Scientist: The target is the bacterial nucleoid-associated protein LBMAG21_06940. Its site is a set of helices and loops rich in methionine and leucine, with polar side chains among them.

The target sequence is: MARFGGMPGGGGGMDMMRLMKQAQKMQEDAAKLQQDMQAARFEGKSGGGMVTVTVNGHGHLVSVNIEPSLCSPDDVELLEDLIVTAAKEASSVAQSEQEKGMEKITGTLEGLNLPPGLF

The starting minibinder, 77 residues long, is: SKSFKEIAEEILEEVKEKGASEETIEFLKEAIEVLEKKKDKLPNYQIKIYLAIVKAIAKAGMAEGLKLQIELIKKEQ

Modelled complex:
Amino acid sequence: MARFGGMPGGGGGMDMMRLMKQAQKMQEDAAKLQQDMQAARFEGKSGGGMVTVTVNGHGHLVSVNIEPSLCSPDDVELLEDLIVTAAKEASSVAQSEQEKGMEKITGTLEGLNLPPGLF
Amino acid sequence: SKSFKEIAEEILEEVKEKGASEETIEFLKEAIEVLEKKKDKLPNYQIKIYLAIVKAIAKAGMAEGLKLQIELIKKEQ
Repeated sequence: MARFGGMPGGGGGMDMMRLMKQAQKMQEDAAKLQQDMQAARFEGKSGGGMVTVTVNGHGHLVSVNIEPSLCSPDDVELLEDLIVTAAKEASSVAQSEQEKGMEKITGTLEGLNLPPGLF
Repeated sequence: SKSFKEIAEEILEEVKEKGASEETIEFLKEAIEVLEKKKDKLPNYQIKIYLAIVKAIAKAGMAEGLKLQIELIKKEQ
């Protein structure tokens, strides 16, 4: 409105209110993303699928599934390595999804068309 | 992967390259300092959101908006 009303430039109450509204929406969207990530599930597998680790979107461990054939005393070190490997994969996927969600939220602010400011 | 300090330096350089006033840069530095002090008290996602907000306000040259954000950040629990 000020841009078309003949007074160019200058951040005013309208620009500030619009930015504050956008900031509030970003805060709400980010909080919802964090809640959605609590419920989300991401898997990592190792040993051809003999170990599957599931984490939530925050990387917290939800479950481990182990093929019974790996539950021998002779296979303890192998099992430990497979669990670590599967957990790393699951966590990497969860982190990637978290980052994608946050970039989508913050990217809206980068596309915000503010009038030319004082600079 | 990037530390808070590295992110802060990138934001400051980007805003300076945009031609922000000295006043805007000083308030941006203050906002970043307040956020750094809150880093251990606020969830990581909130810190990231506030950094995005103060960066956008500074790039728009809205120094009064940065003052408002400083007050809001200080009140966060």

Colleague: All the structures here, and every verdict on how a change affects binding, are computed rather than measured.

Scientist: Each step builds on the best design so far. What does A to V at position 52, in the binder's third helix, do?

Colleague: Predicted affinity rises, and the change is kept. Alanine touches only target T106, whereas valine also reaches M26, L109, L112 and L114. Its two extra methyl groups probably fill space in this greasy patch. Binder Y50 also gains a hydrogen bond to target Q27.

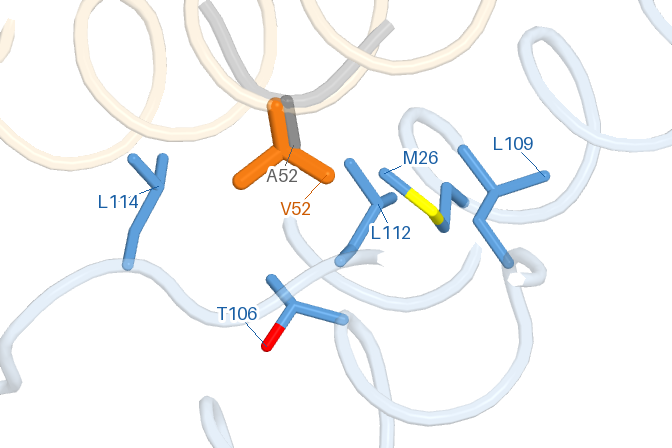
A to V at position 52, with the old side chain gray, the new one orange, and target M26, T106, L109, L112 and L114 blue. Throughout, dashed lines are the polar contacts of just the one model drawn; the text follows the consensus of the predictions, so the two can differ.

Scientist: And Y to Q at position 50 with M to F at position 62?

Colleague: The pair is predicted to boost binding, so both carry forward. On helix 3, glutamine keeps the hydrogen bond to target Q27 without tyrosine's packing. In the following loop, phenylalanine lies against target D15, M16 and L19, as methionine did. A rigid ring may suit that surface, but neither change can be credited alone.

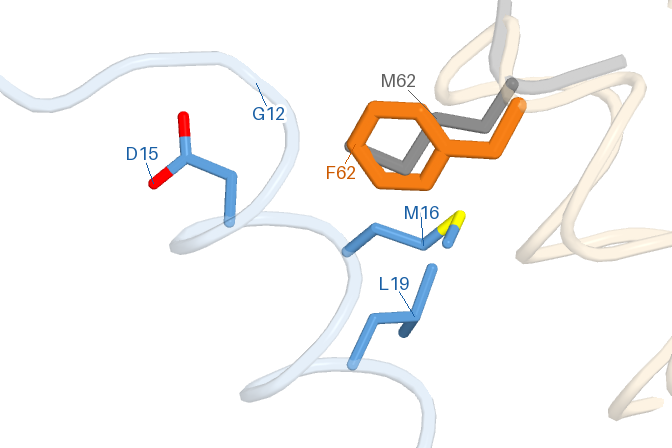
M to F at position 62, beside target D15, M16 and L19.

Scientist: What about F to I at position 62?

Colleague: Predicted affinity falls, and phenylalanine stays. Isoleucine still meets target D15 and M16 but loses L19, although binder L68 picks up target M16. The shorter, branched side chain seems to cover this surface less well.

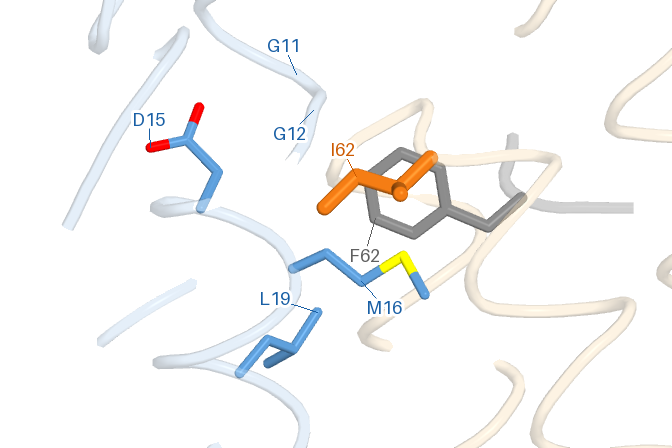
F to I at position 62, near target D15, M16 and L19.

Scientist: How do A to N at position 56 and I to K at position 73 fare?

Colleague: They raise predicted affinity and are retained. Alanine on helix 3 rested against target L109, while asparagine only grazes L19 and L109. On helix 4, lysine brushes target Q27, where isoleucine had no lasting contact. Binder P43 gains target Q34 and H58, while binder Y45 and I49 lose some packing. These mixed shifts don't clearly explain the gain.

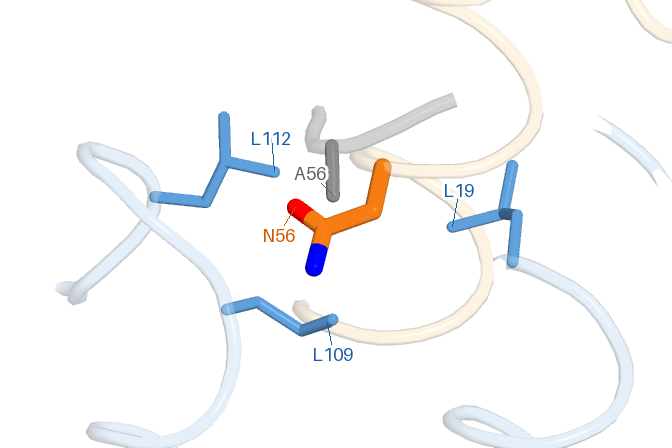
A to N at position 56, with target L19, L109 and L112.

Scientist: Take K to L at position 48 with F to W at position 62.

Colleague: Predicted affinity falls sharply, and no reliable bound arrangement emerges. Binder K48 had lain along target M102, L114, L118 and F119, and binder F62 against target M16 and M20. Leucine may lack lysine's reach, or tryptophan may be too bulky. Neither is kept.

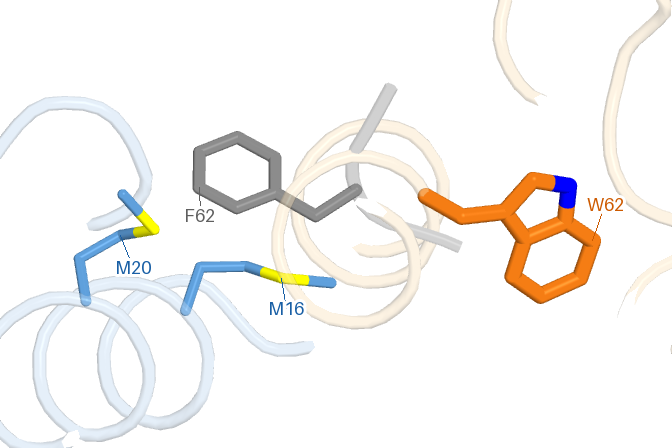
F to W at position 62, overlaid on the earlier design's pose beside target M16 and M20.

Scientist: What happens with F to T at position 27?

Colleague: Predicted binding holds about level, so the change is left out. Neither side chain at this helix 2 position makes sustained contact with the target, which fits that result.

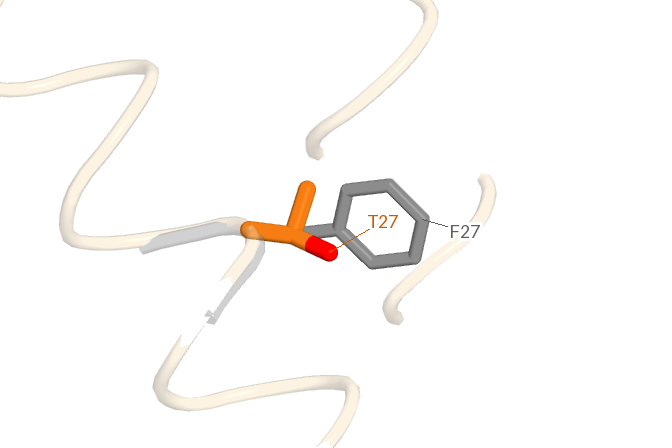
F to T at position 27, with no target residue close enough to draw.

Scientist: And Y to W at position 45, L to Y at position 51 and K to L at position 59?

Colleague: These helix 3 changes are predicted to diminish binding greatly and are dropped. The binder's placement becomes uncertain. Its Y45 had nestled among target L33, Q34, H58, Q98 and M102, hydrogen bonding to H58. Binder L51 only skimmed target F119, and position 59 had no regular partner. Disturbing the tyrosine's niche is a plausible cause, though not an isolated one.

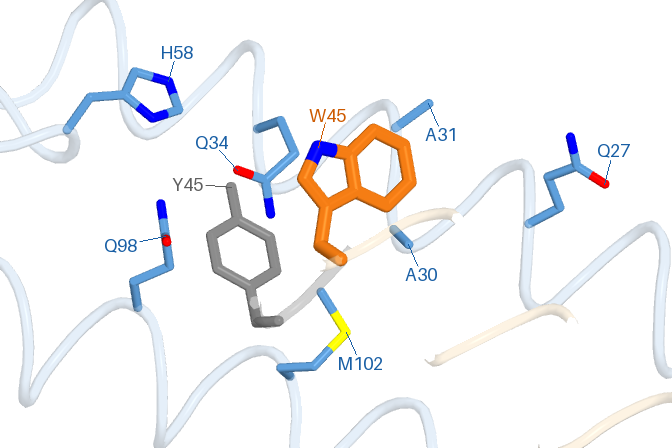
Y to W at position 45, among target residues including Q34, H58, Q98 and M102.

Scientist: What of N to V at position 44 with V to Y at position 52?

Colleague: There is a large fall in predicted affinity, and neither carries forward. Position 44 touches target F119 either way. Tyrosine at 52 meets target M26, T106, L109, L112 and L114, where valine in the best design so far meets just T106. But binder Y45 loses its hydrogen bond to target H58. Perhaps the big ring unseats the helix despite touching more residues.

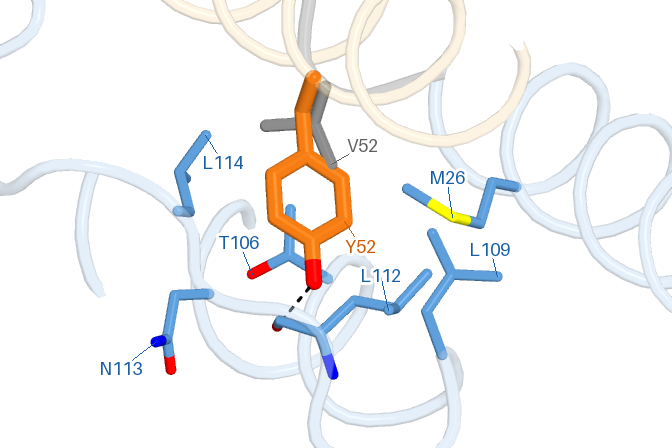
V to Y at position 52, with target M26, T106, L109, L112 and L114.

Scientist: How about I to H at position 49 with L to M at position 68?

Colleague: Predicted affinity drops steeply, with no dependable model of the complex, so both are discarded. Binder I49 had sat against target A30, M102 and I105, and binder L68, on helix 4, against target M20. Burying polar histidine among nonpolar neighbours could be costly, though methionine may contribute.

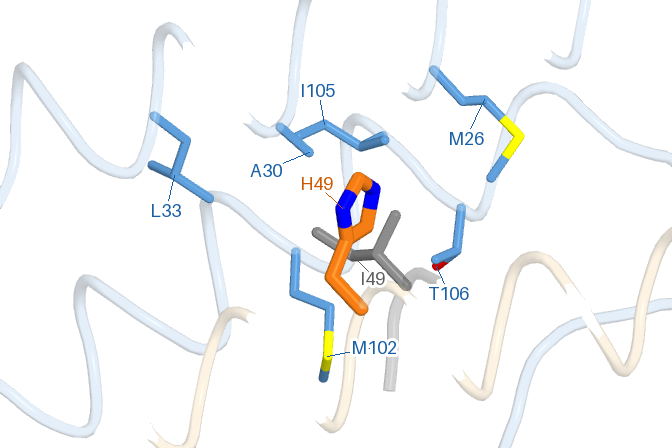
I to H at position 49, overlaid on the earlier design's pose near target A30, M102 and I105.

Scientist: And F to G at position 4 with Y to F at position 45?

Colleague: This step is predicted to diminish binding severely and is set aside. How the variant docks is unclear. Glycine removes the helix 1 ring that touched target F119 and may loosen that helix. Phenylalanine at 45 lacks the hydroxyl for bonding to target H58. Either loss could matter.

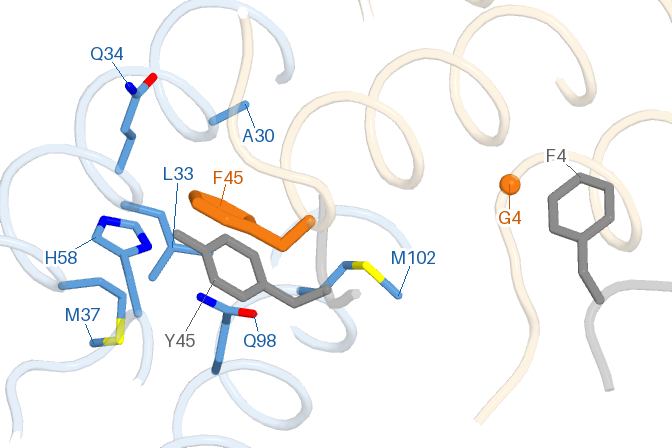
Y to F at position 45, paired with F to G at position 4, with target L33, Q34, H58 and M102.

Scientist: What if Y to F at position 45 comes with V to A at position 52?

Colleague: Predicted affinity again falls a long way, and neither is adopted. Phenylalanine keeps much of tyrosine's packing but loses target H58, hydrogen bond included. Alanine gives up target T106 and scarcely reaches L109 and L112. This undoes the earlier favorable valine change, so the missing hydroxyl cannot take all the blame.

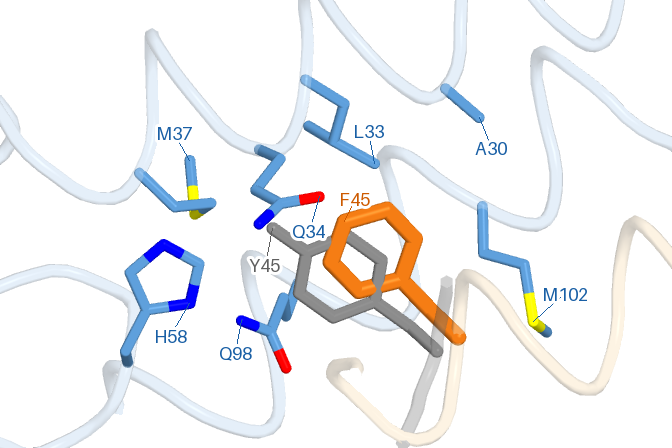
Y to F at position 45, beside target A30, L33, Q34, H58, Q98 and M102.

Scientist: Consider L to E at position 42 with Q to E at position 69.

Colleague: Binding is predicted to diminish greatly, with no trustworthy placement, and both are rejected. Binder L42, in a loop, lightly touched target Q34, while binder Q69, on helix 4, hydrogen bonded to target Q27. Glutamate cannot donate a hydrogen bond as glutamine can, and charges beside these neutral partners may be hard to accommodate.

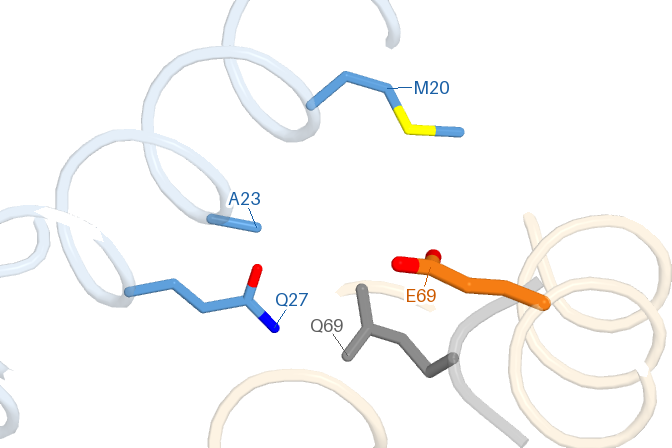
Q to E at position 69, with target M20, A23 and Q27.

Scientist: What does E to Q at position 14 do?

Colleague: It sharply lowers predicted affinity and is not kept at this step. The complex cannot be modelled with confidence. This helix 1 glutamate had no stable target contact, so the contacts offer no explanation.

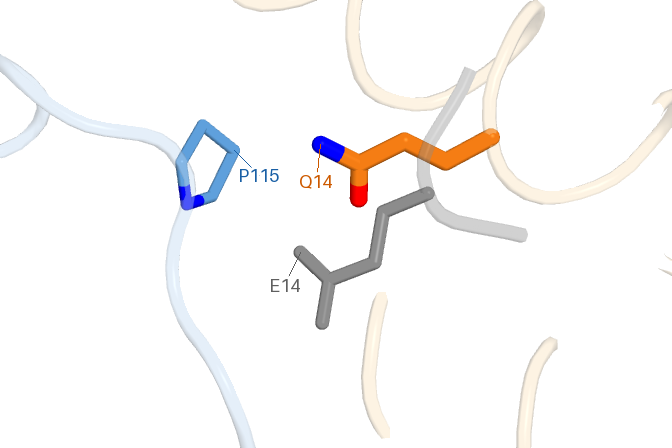
E to Q at position 14, near target P115.

Scientist: And K to W at position 2?

Colleague: Predicted affinity is about unchanged, and lysine stays. It touches target L118 from the binder's opening loop, whereas tryptophan finds no steady partner. Binder F4 and N44 also lose target F119, and binder Y45 loses target Q34, apparently at little net cost.

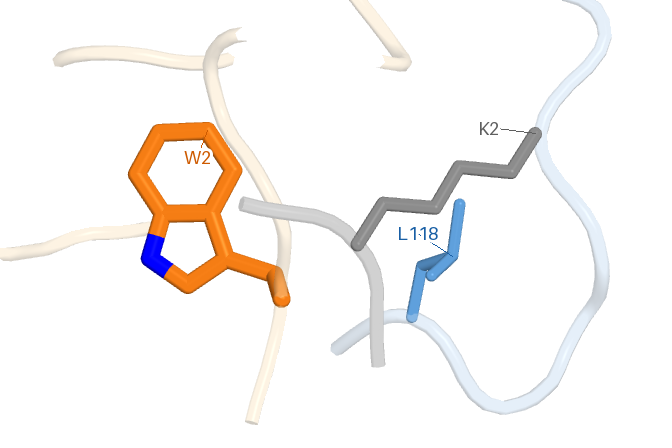
K to W at position 2, beside target L118.

Scientist: What about E to Q at position 14, F to T at position 27 and I to L at position 32?

Colleague: Together they are predicted to boost binding, and all three carry forward. Binder Q14 now hydrogen bonds to the backbone of target G111, and binder K73 to target Q27. Positions 27 and 32, on helix 2, remain off the interface. Alone, the glutamine was strongly unfavorable and the threonine neutral, so the benefit seems to depend on context, perhaps through packing within the binder.

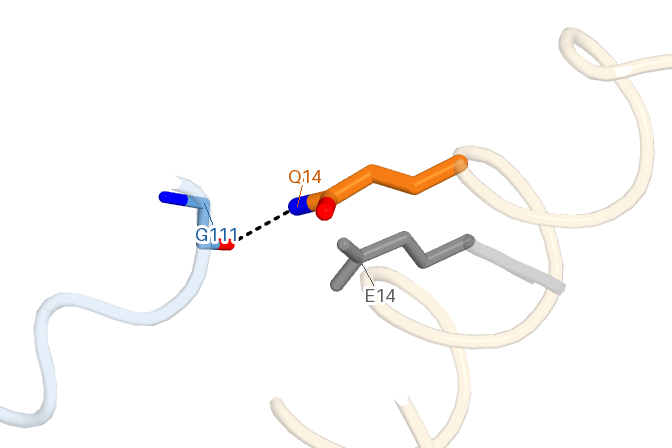
E to Q at position 14, with target G111.

Scientist: And Y to F at position 45, F to N at position 62 and L to E at position 68?

Colleague: Predicted affinity falls heavily, so none is kept. Position 45 loses its bond to target H58. Asparagine at 62 retains target M16 but loses L19 and M20, and position 68 still only grazes M20. Binder K73's bond to target Q27 also disappears. Polar groups probably suit the methionine-rich patch poorly, though the effects can't be separated.

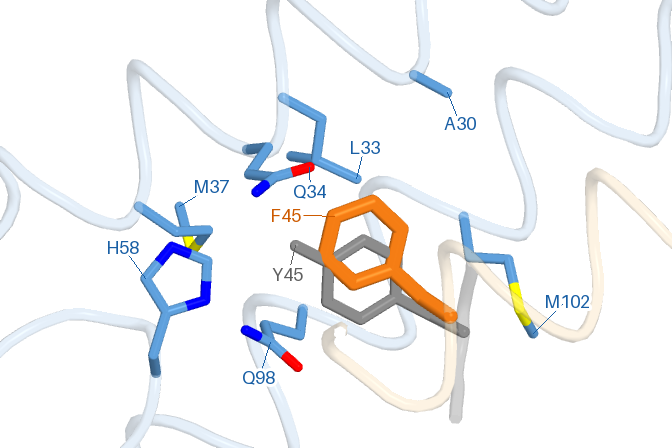
Y to F at position 45, near target L33, Q34, H58, Q98 and M102.

Scientist: How do N to E at position 44 and K to V at position 48 turn out?

Colleague: Predicted binding is much diminished, and both are dropped. Glutamate touches target L118 as well as F119, putting charge against greasy residues. Valine keeps target M102 and L114 and trades L118 for F119, but loses lysine's hydrogen bond to the P115 backbone. The binder shifts, and its P43 leaves target Q34 and H58. Lysine's long stem and polar tip may both be useful here.

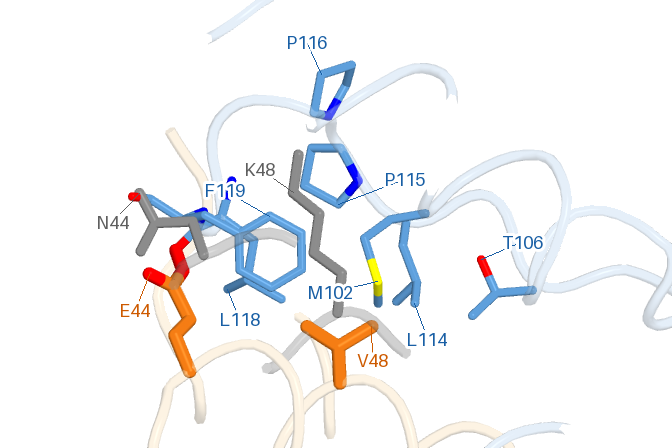
K to V at position 48 and N to E at position 44, with target M102, L114, P115, L118 and F119.

Scientist: What about S to R at position 1?

Colleague: Predicted affinity hardly moves, and serine remains. Arginine rests against target G117, which serine only brushed, and binder K48 gains target L109. Contact from a probably mobile chain end may add little.

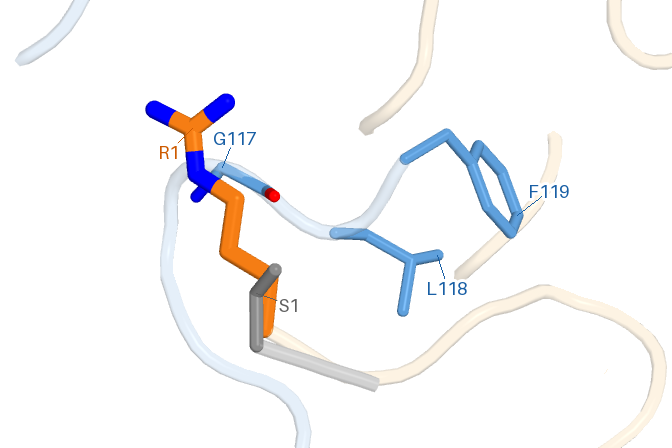
S to R at position 1, near target G117, L118 and F119.

Scientist: Which design is best overall?

Colleague: The one carrying binder Q14, T27, L32, Q50, V52, N56, F62 and K73. Its predicted affinity is far above the starting design's, and its interface is modelled with confidence.

Its sequence is: SKSFKEIAEEILEQVKEKGASEETIETLKEALEVLEKKKDKLPNYQIKIQLVIVKNIAKAGFAEGLKLQIELKKKEQ

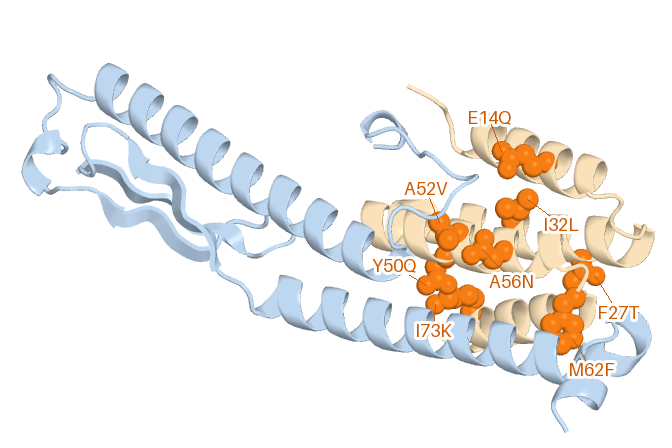
The whole final complex, with the target pale blue, the binder pale orange, and side chains that differ from the start as orange spheres.

Scientist: So what does this target want from a binder?

Colleague: The predictions favor a nonpolar face on helix 3, with binder I49, V52, I53 and I57 against the target's methionine-rich surface. Binder I7 and I11 cover nearby target leucines. The clearest evidence, from single changes, favors valine over alanine at 52 and phenylalanine over isoleucine at 62.

Around that face they favor hydrogen bonding side chains: tyrosine at 45 for target H58, lysine at 48 for the target's P115 backbone, and glutamines at 50 and 69 with lysine at 73 for target Q27. Glutamine at 14 is favored only alongside the helix 2 changes.

More tentatively, since these changes came in groups, the predictions argue against oversized rings at 45, 52 or 62, removing the hydroxyl at 45, shortening position 48, polar side chains at 49 or 62, and new glutamates along the interface.